The surface of the flagellar assembly protein FliW that this binder covers is built largely from loops, with exposed aromatic and aliphatic side chains interspersed with charged ones. The binder is a 71-residue, three-helix miniprotein. Its N-terminal loop runs along a stretch of target backbone, while its first and third helices supply most of the side-chain contacts.

The target sequence is: MEIKTKYHDTMNIEKNRILNFEKGIPGLPEDKEYILLPLVEAGSYQVLQSISDKEIAFIVVSPFVLKPDYDITLDPKTLQQLDINSEEDVIVFSIITLREPFENSTMNLVAPVVINQKNRKAKQVVLQNTKYTIREPLNVPATEKG

The starting binder is: GTIIKPNPDLSPFENARDIYRYLREKFGVKFPEEDEEDEEEVEALFEQAEDASPEEKEVIRERYQNYRSLR

Predicted complex (target, then binder):
Amino acid sequence: MEIKTKYHDTMNIEKNRILNFEKGIPGLPEDKEYILLPLVEAGSYQVLQSISDKEIAFIVVSPFVLKPDYDITLDPKTLQQLDINSEEDVIVFSIITLREPFENSTMNLVAPVVINQKNRKAKQVVLQNTKYTIREPLNVPATEKG
Amino acid sequence: GTIIKPNPDLSPFENARDIYRYLREKFGVKFPEEDEEDEEEVEALFEQAEDASPEEKEVIRERYQNYRSLR
Repeated sequence: MEIKTKYHDTMNIEKNRILNFEKGIPGLPEDKEYILLPLVEAGSYQVLQSISDKEIAFIVVSPFVLKPDYDITLDPKTLQQLDINSEEDVIVFSIITLREPFENSTMNLVAPVVINQKNRKAKQVVLQNTKYTIREPLNVPATEKG
Repeated sequence: GTIIKPNPDLSPFENARDIYRYLREKFGVKFPEEDEEDEEEVEALFEQAEDASPEEKEVIRERYQNYRSLR
């Protein structure tokens, strides 16, 4: 099918790549279908692109490449909503906010995008009682060990 | 699909800097120094999330910044 995108022009996608956000994303309940588009070849950065609105596009990153000790626990309601039965089927991304100067850019570690790659169900999950922040610095110092 | 060719000598953070430069140069995106809120736009987002918890409202504000920074 053909879609309009913010950064990848008009492109053809296969429907089996579409991610289903049953209730949308917080603040965007009407946009329920997204696709991940590579931003850097074989890289951890991608664009979460709305299928229906080319202007709705988020830059996302695998948080584990920037913060290797990032650790989340999904509650049973989320596991049920996404039909998650095994941890190996779970993919996690964080939405990033680019700022001026670039060094002030942040990633949202409180509300990761969680994807079940087996059934393509997805949700932006707002974690409860987490030690992380919504505006976690993108430039994490290499001081953490384990 | 790929927009940016990787440089294998770059860290993940440095790769984000290349993305930042690419978006600014190719699409003319302006990135804010601080969170900038238009109360009218933010209130419209909250109306779409009728029973949002304080944490959910903060996520909605963050998305407003993301949406705005990529325009």

Every structure and verdict on binding here is predicted, not measured. Each design adds substitutions to the running best, initially the starting binder, and they carry forward only if it ranks higher. Substituted residues always belong to the binder.

The first design changes arginine 24 to glutamate and leucine 70 to tyrosine. Arg24, in helix 1, forms a salt bridge with target Glu100, while Leu70, in helix 3, only grazes target Lys6, Tyr7 and Ala57. The pair is predicted to be neutral. Tyr70 packs against target Leu98 and hydrogen-bonds to its backbone, but Glu24 puts a negative charge beside Glu100. A gain and a penalty may be cancelling.

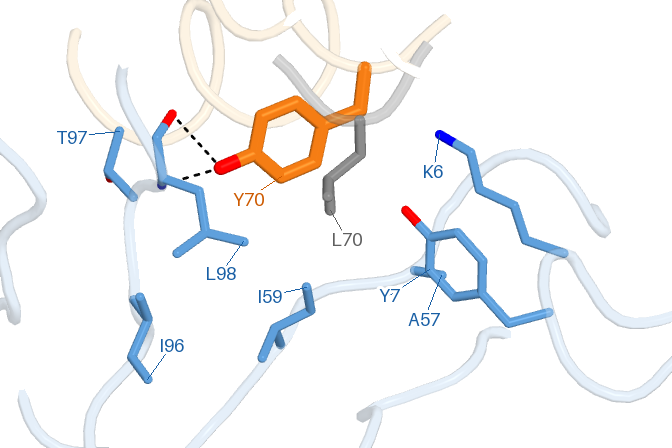
Leucine 70 to tyrosine, with the old side chain in gray, the new one in orange, and target residues including Lys6, Tyr7 and Leu98 in blue. Only one of the repeated predictions is pictured each time, with dashes for its possible hydrogen bonds; the text follows the consensus of the predictions, so the two can differ.

Next come isoleucine 4 to tyrosine, alanine 16 to aspartate and arginine 17 to glutamine. Ile4 pairs its backbone with target Leu39 and Glu41. In helix 1, Ala16 sits against target Tyr45 and Phe102, and Arg17 touches Phe102 and forms a salt bridge with target Glu103. The design ranks lower, with no reliable placement on the target. Burying aspartate against aromatic rings is a plausible cost, although the other substitutions may contribute.

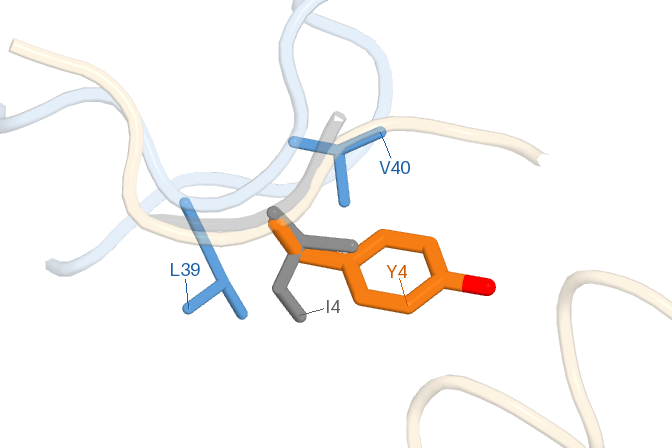
Isoleucine 4 to tyrosine, shown with target Leu39 and Val40.

Glutamate 33 to threonine is paired with leucine 70 to asparagine. Glu33, in the loop after helix 1, rests against target Glu100, and Leu70 lies at the fringe near target Lys6. The modelled interaction is essentially unchanged. Asn70 settles against Lys6, Thr33 keeps only a glancing contact, and binder Asp35 loses its salt bridges to target Arg99 and Arg135, which suggests those bridges are dispensable.

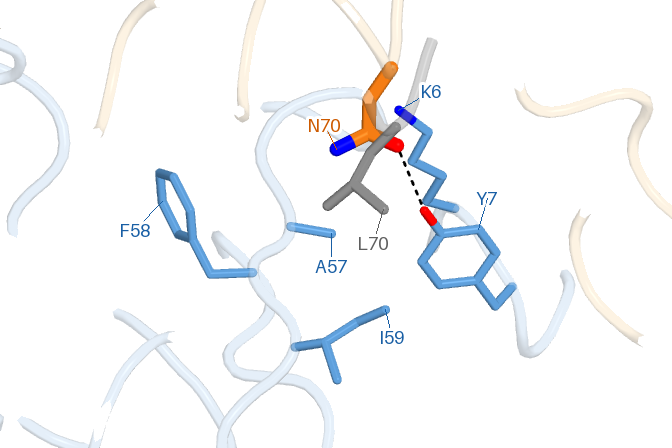
Leucine 70 to asparagine, near target Lys6, Tyr7 and Ala57.

Another design takes phenylalanine 13 to methionine and phenylalanine 31 to alanine. The helix 1 ring contacts target Phe102, Leu138 and Asn139, and the loop ring at 31 lies against target Leu98 and Arg99. The result is expected to be a weaker binder, and its pose is too uncertain to read. Losing two rings probably removes useful hydrophobic packing, but their shares cannot be separated.

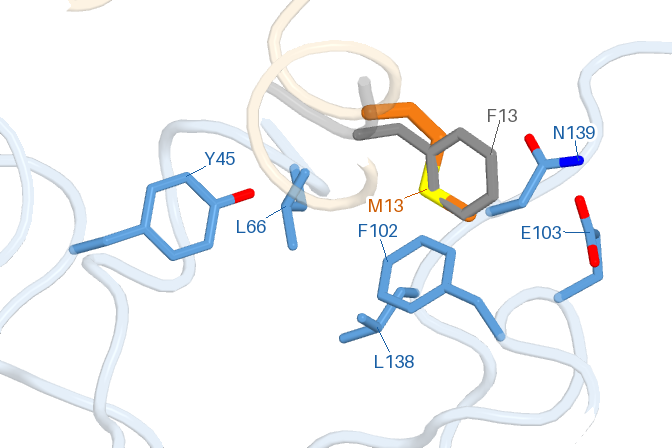
Phenylalanine 13 to methionine, with target Phe102, Leu138 and Asn139.

Within helix 1, phenylalanine 13 to tyrosine comes with asparagine 15 to glutamate. Phe13 occupies the patch around target Phe102, whereas Asn15 just brushes target Tyr45. The modelled interaction gets stronger, and this becomes the running best. Tyr13 preserves the ring's contacts, and Glu15 lies against target Gly43 and Tyr45 while hydrogen-bonding to the backbone of Ser44. That added grip may explain the gain, though neither substitution is tested alone. Binder Asp35 again loses its salt bridges.

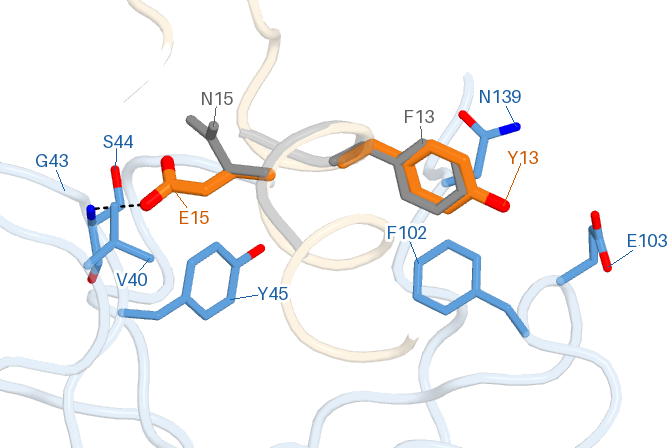
Phenylalanine 13 to tyrosine and asparagine 15 to glutamate, with target Gly43, Ser44, Tyr45 and Phe102.

On that background come isoleucine 3 to leucine and tyrosine 20 to phenylalanine. Ile3 touches target Glu41, while Tyr20, in helix 1, packs against target Leu98 and Phe102 and hydrogen-bonds to Glu100. The design ranks about level. Leu3 reaches target Tyr7, His8 and Leu39, and Phe20 keeps the packing without the hydrogen bond. Either the hydroxyl matters little or the new N-terminal contacts compensate.

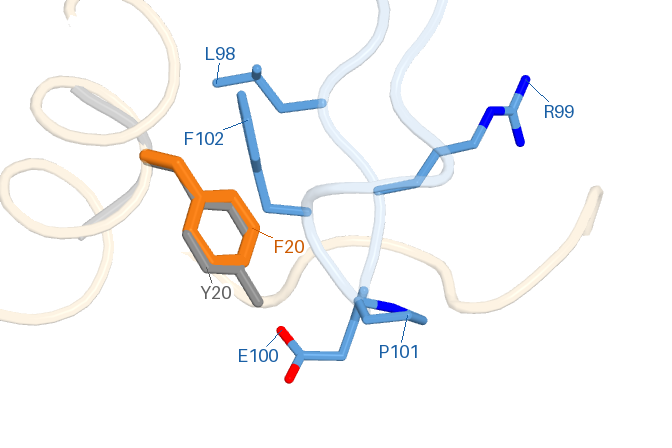
Tyrosine 20 to phenylalanine, beside target Leu98, Glu100 and Phe102.

The next pair is proline 32 to tyrosine and glutamate 56 to lysine. Pro32 makes a backbone hydrogen bond with target Glu100, and Glu56, in helix 3, leans on target Val126. Together they are predicted to be deleterious, and no dependable complex emerges. Proline restricts backbone motion, so replacing it could loosen the loop, but the charge reversal could also be responsible.

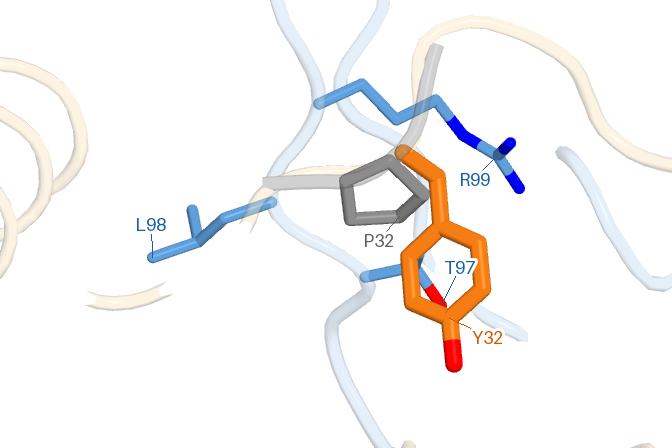
Proline 32 to tyrosine, with target Thr97, Leu98 and Arg99.

Proline 6 to tyrosine arrives with glutamate 55 to serine. Pro6, in the N-terminal loop, contacts target Glu41, while Glu55 skims target Val126, Gln128 and Ile134 from helix 3. The ranking hardly moves. Tyr6 spreads over target Val40, Ala42 and Gly43, and binder Asp35 recovers its salt bridges, yet these additions bring no evident net benefit.

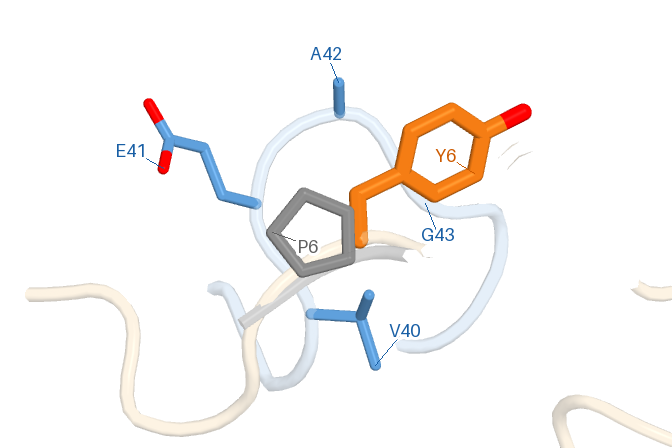
Proline 6 to tyrosine, alongside target Val40, Glu41, Ala42 and Gly43.

Two helix 1 substitutions follow, isoleucine 19 to threonine and phenylalanine 27 to isoleucine. Ile19 nestles among target Leu39, Val40 and Tyr45, and Phe27 meets target Tyr7. The modelled interaction gets weaker, leaving the binder without a trustworthy position. Threonine is smaller and more polar than isoleucine, and isoleucine cannot reproduce an aromatic face, so either change could erode the helix's packing.

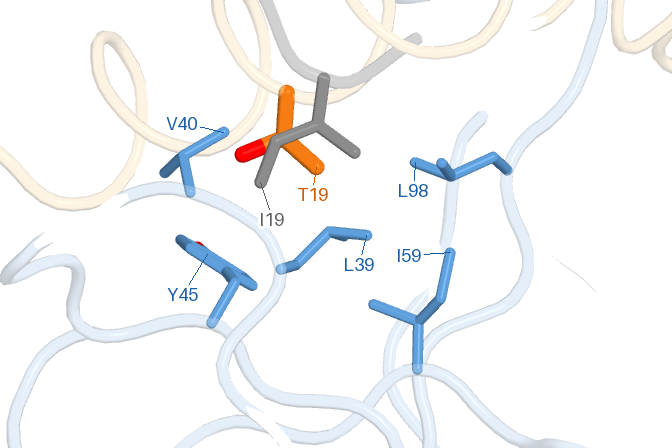
Isoleucine 19 to threonine, with target Leu39, Val40 and Tyr45.

In helix 3, glutamate 58 to alanine is combined with arginine 63 to asparagine. Glu58 rests on target Ile134. Arg63 contacts target Ile25, Leu28 and Phe58, and hydrogen-bonds to Gln124 and the backbone of Pro26. This design ranks far higher and becomes the running best. Asn63 retains both hydrogen bonds and the Phe58 contact, binder Tyr67 now reaches Leu28, and Ala58 scarcely meets Ile134. A compact, neutral amide may suit this largely nonpolar site better than arginine, though removing the charge at 58 may also help.

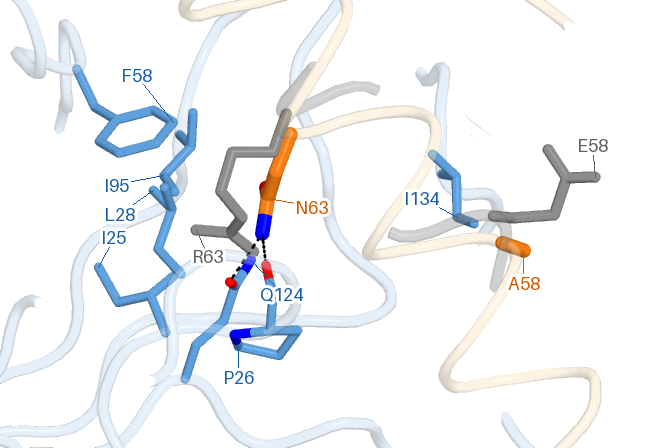
Arginine 63 to asparagine and glutamate 58 to alanine, with target Pro26, Leu28, Phe58, Gln124 and Ile134.

The same helix then receives alanine 58 to leucine and tyrosine 67 to aspartate. Ala58 is only just within reach of target Ile134, while Tyr67 covers target Leu28 and Phe58. A weaker binder is expected. Leu58 gains packing against Ile134, but Asp67 loses Leu28. Trading a ring for a carboxylate beside hydrophobic residues seems the likelier cost.

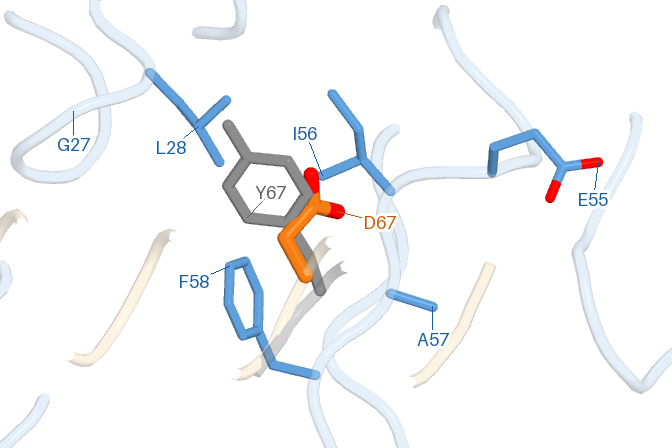
Tyrosine 67 to aspartate, near target Leu28 and Phe58.

Three phenylalanines enter together: tyrosine 20 to phenylalanine, leucine 45 to phenylalanine and arginine 71 to phenylalanine. Tyr20 engages target Leu98, Glu100 and Phe102. Leu45, in helix 2, grazes target Gly27, and the terminal Arg71 lightly touches target Lys6 and Glu55. The combination ranks lower. Phe20 loses the Glu100 hydrogen bond, Phe45 meets Gly27, and Phe71 finds no stable partner, while binder Ile3 slips off target Tyr7 and His8. Since Phe20 appeared earlier in a neutral design, the missing hydroxyl alone is an unconvincing explanation.

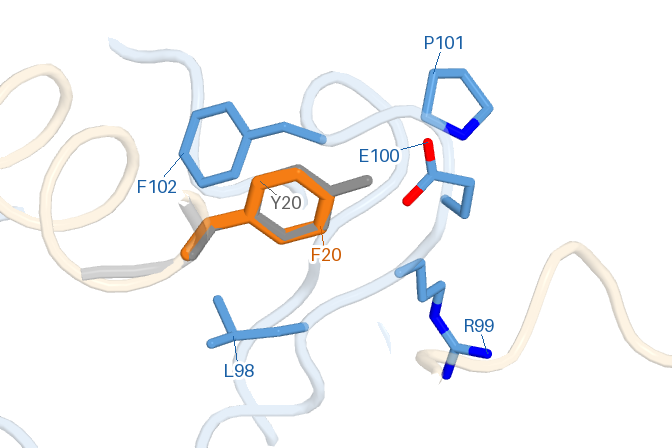
Tyrosine 20 to phenylalanine, with the target stretch from Leu98 to Phe102.

The next design carries threonine 2 to serine, alanine 16 to leucine and leucine 70 to glutamine. Thr2 lies along target Pro38, Val40 and Glu41, Ala16 faces target Tyr45 and Phe102, and Leu70 now contacts target Lys6. The set is predicted to be beneficial, so all three enter the running best. Ser2 and Gln70 keep their predecessors' contacts, whereas Leu16 extends to target Ile96 and Leu98. Filling that hydrophobic hollow is the most plausible reason, though it is not isolated. Binder Tyr20 also gains a hydrogen bond to the backbone of target Arg99.

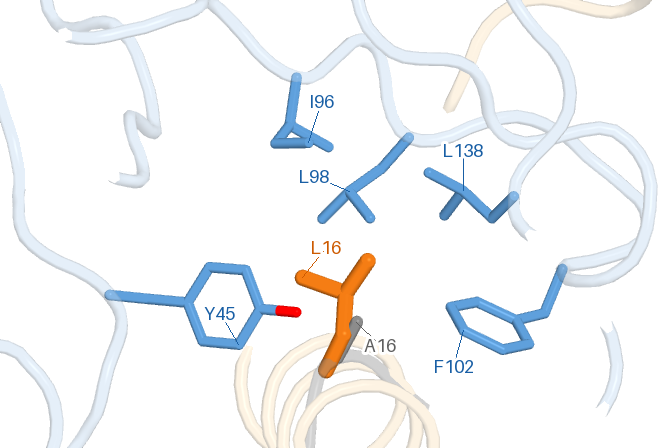
Alanine 16 to leucine, among target Tyr45, Ile96, Leu98 and Phe102.

Phenylalanine 31 to tryptophan is then tried with asparagine 66 to histidine. Phe31 sits on target Leu98 and Arg99. Asn66, in helix 3, touches target Phe58 and hydrogen-bonds to Thr97 and the backbone of Ile96. Here the modelled interaction weakens. Trp31 keeps the same partners, but His66 makes neither hydrogen bond, and binder Tyr20 and Pro32 lose their bonds to the target backbone. The bulkier side chains may disturb a closely fitted polar network.

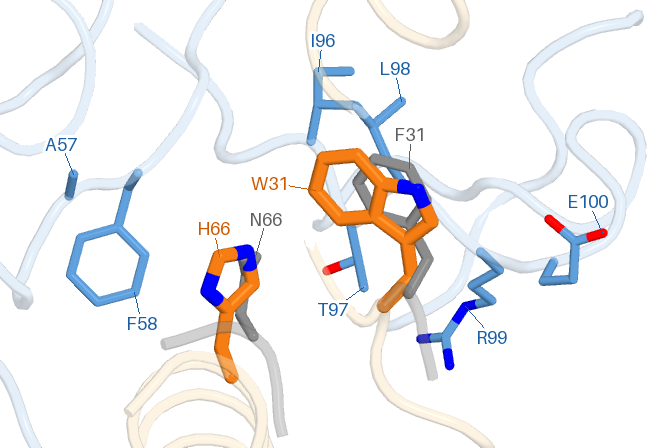
Asparagine 66 to histidine and phenylalanine 31 to tryptophan, with target Phe58, Ile96, Thr97, Leu98 and Arg99.

Serine 2 to leucine accompanies glutamate 14 to tyrosine. Ser2 contacts target Pro38, Val40 and Glu41, while Glu14, in helix 1, has no consistent partner. These substitutions are predicted to be deleterious. Tyr14 reaches target Pro141 and Glu144, but Leu2 shifts to target Tyr7 and His8, and binder Ile3 loses its backbone pairing with target Leu39. Displacing the N-terminal loop probably costs more than the new contacts return.

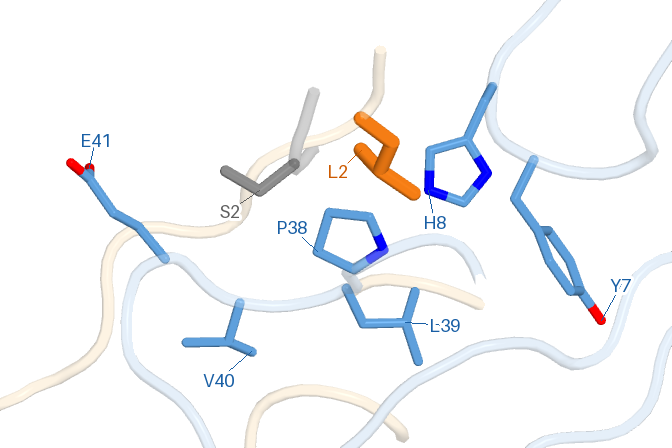
Serine 2 to leucine, with target Tyr7, His8 and Pro38 through Glu41.

Another pair is arginine 17 to tyrosine and alanine 58 to leucine. Arg17 rests against target Phe102, and Ala58 sits at the edge of target Ile134. The design ranks alongside the running best without replacing it. Tyr17 keeps the Phe102 contact, and Leu58 again packs against Ile134. Leucine's apparent tolerance here supports the idea that Asp67 caused the earlier drop.

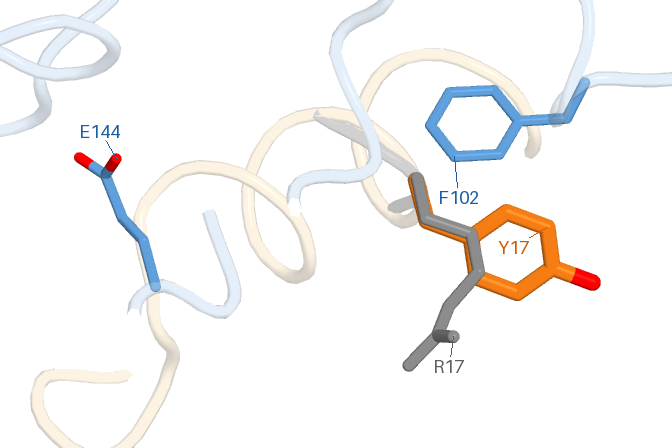
Arginine 17 to tyrosine, with target Phe102 and Glu144.

Isoleucine 4 to leucine, tyrosine 20 to phenylalanine and glutamine 48 to leucine are made together. Ile4 pairs with the backbone of target Leu39 and Glu41, Tyr20 hydrogen-bonds to target Arg99 and Glu100, and Gln48, in helix 2, has no lasting contact. The predicted effect is neutral. Leu4 preserves the backbone pairing, Leu48 stays unengaged, and Phe20 keeps its packing while giving up both hydrogen bonds. The ring at 20 appears to matter more than its hydroxyl.

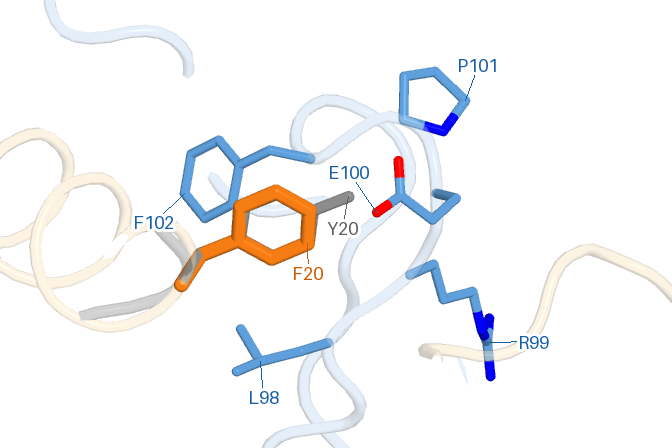
Tyrosine 20 to phenylalanine, near target Leu98, Arg99, Glu100 and Phe102.

The best design overall is the one that introduced Ser2, Leu16 and Gln70, on top of Tyr13, Glu15, Ala58 and Asn63. It is expected to be a far stronger binder than the starting design.

Its sequence is: GSIIKPNPDLSPYEELRDIYRYLREKFGVKFPEEDEEDEEEVEALFEQAEDASPEEKAVIRENYQNYRSQR

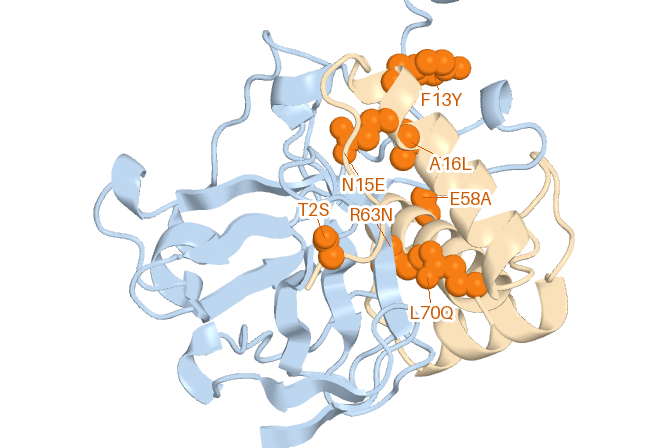
The final complex, with the target in pale blue, the binder in pale orange and the side chains that differ from the start as orange spheres.

Against FliW, the predictions favor a well-filled hydrophobic face on helix 1. That means aromatic rings at binder positions 13 and 20 around target Phe102, leucine at 16 reaching target Ile96 and Leu98, and isoleucine at 19 beside target Tyr45, supported by phenylalanines at 27 and 31. At the rim, glutamate at 15 offers hydrogen bonds to target Ser44.

On helix 3, they favor compact polar side chains, with asparagine at 63 for target Pro26 and Gln124 and asparagine at 66 for target Ile96 and Thr97, followed by a ring at 67 over target Leu28 and Phe58. They also favor intact backbone pairing, from binder residues 3 and 4 to target Leu39 and Glu41 and from binder Pro32 to target Glu100, with a small residue at position 2.

The changes to avoid, judging from substitutions made in combination, are carboxylates at 16 or 67, smaller side chains on the hydrophobic face, and bulk that displaces backbone hydrogen bonds. Extra peripheral contacts and exposed salt bridges bring little predicted benefit compared with a close fit at these central positions.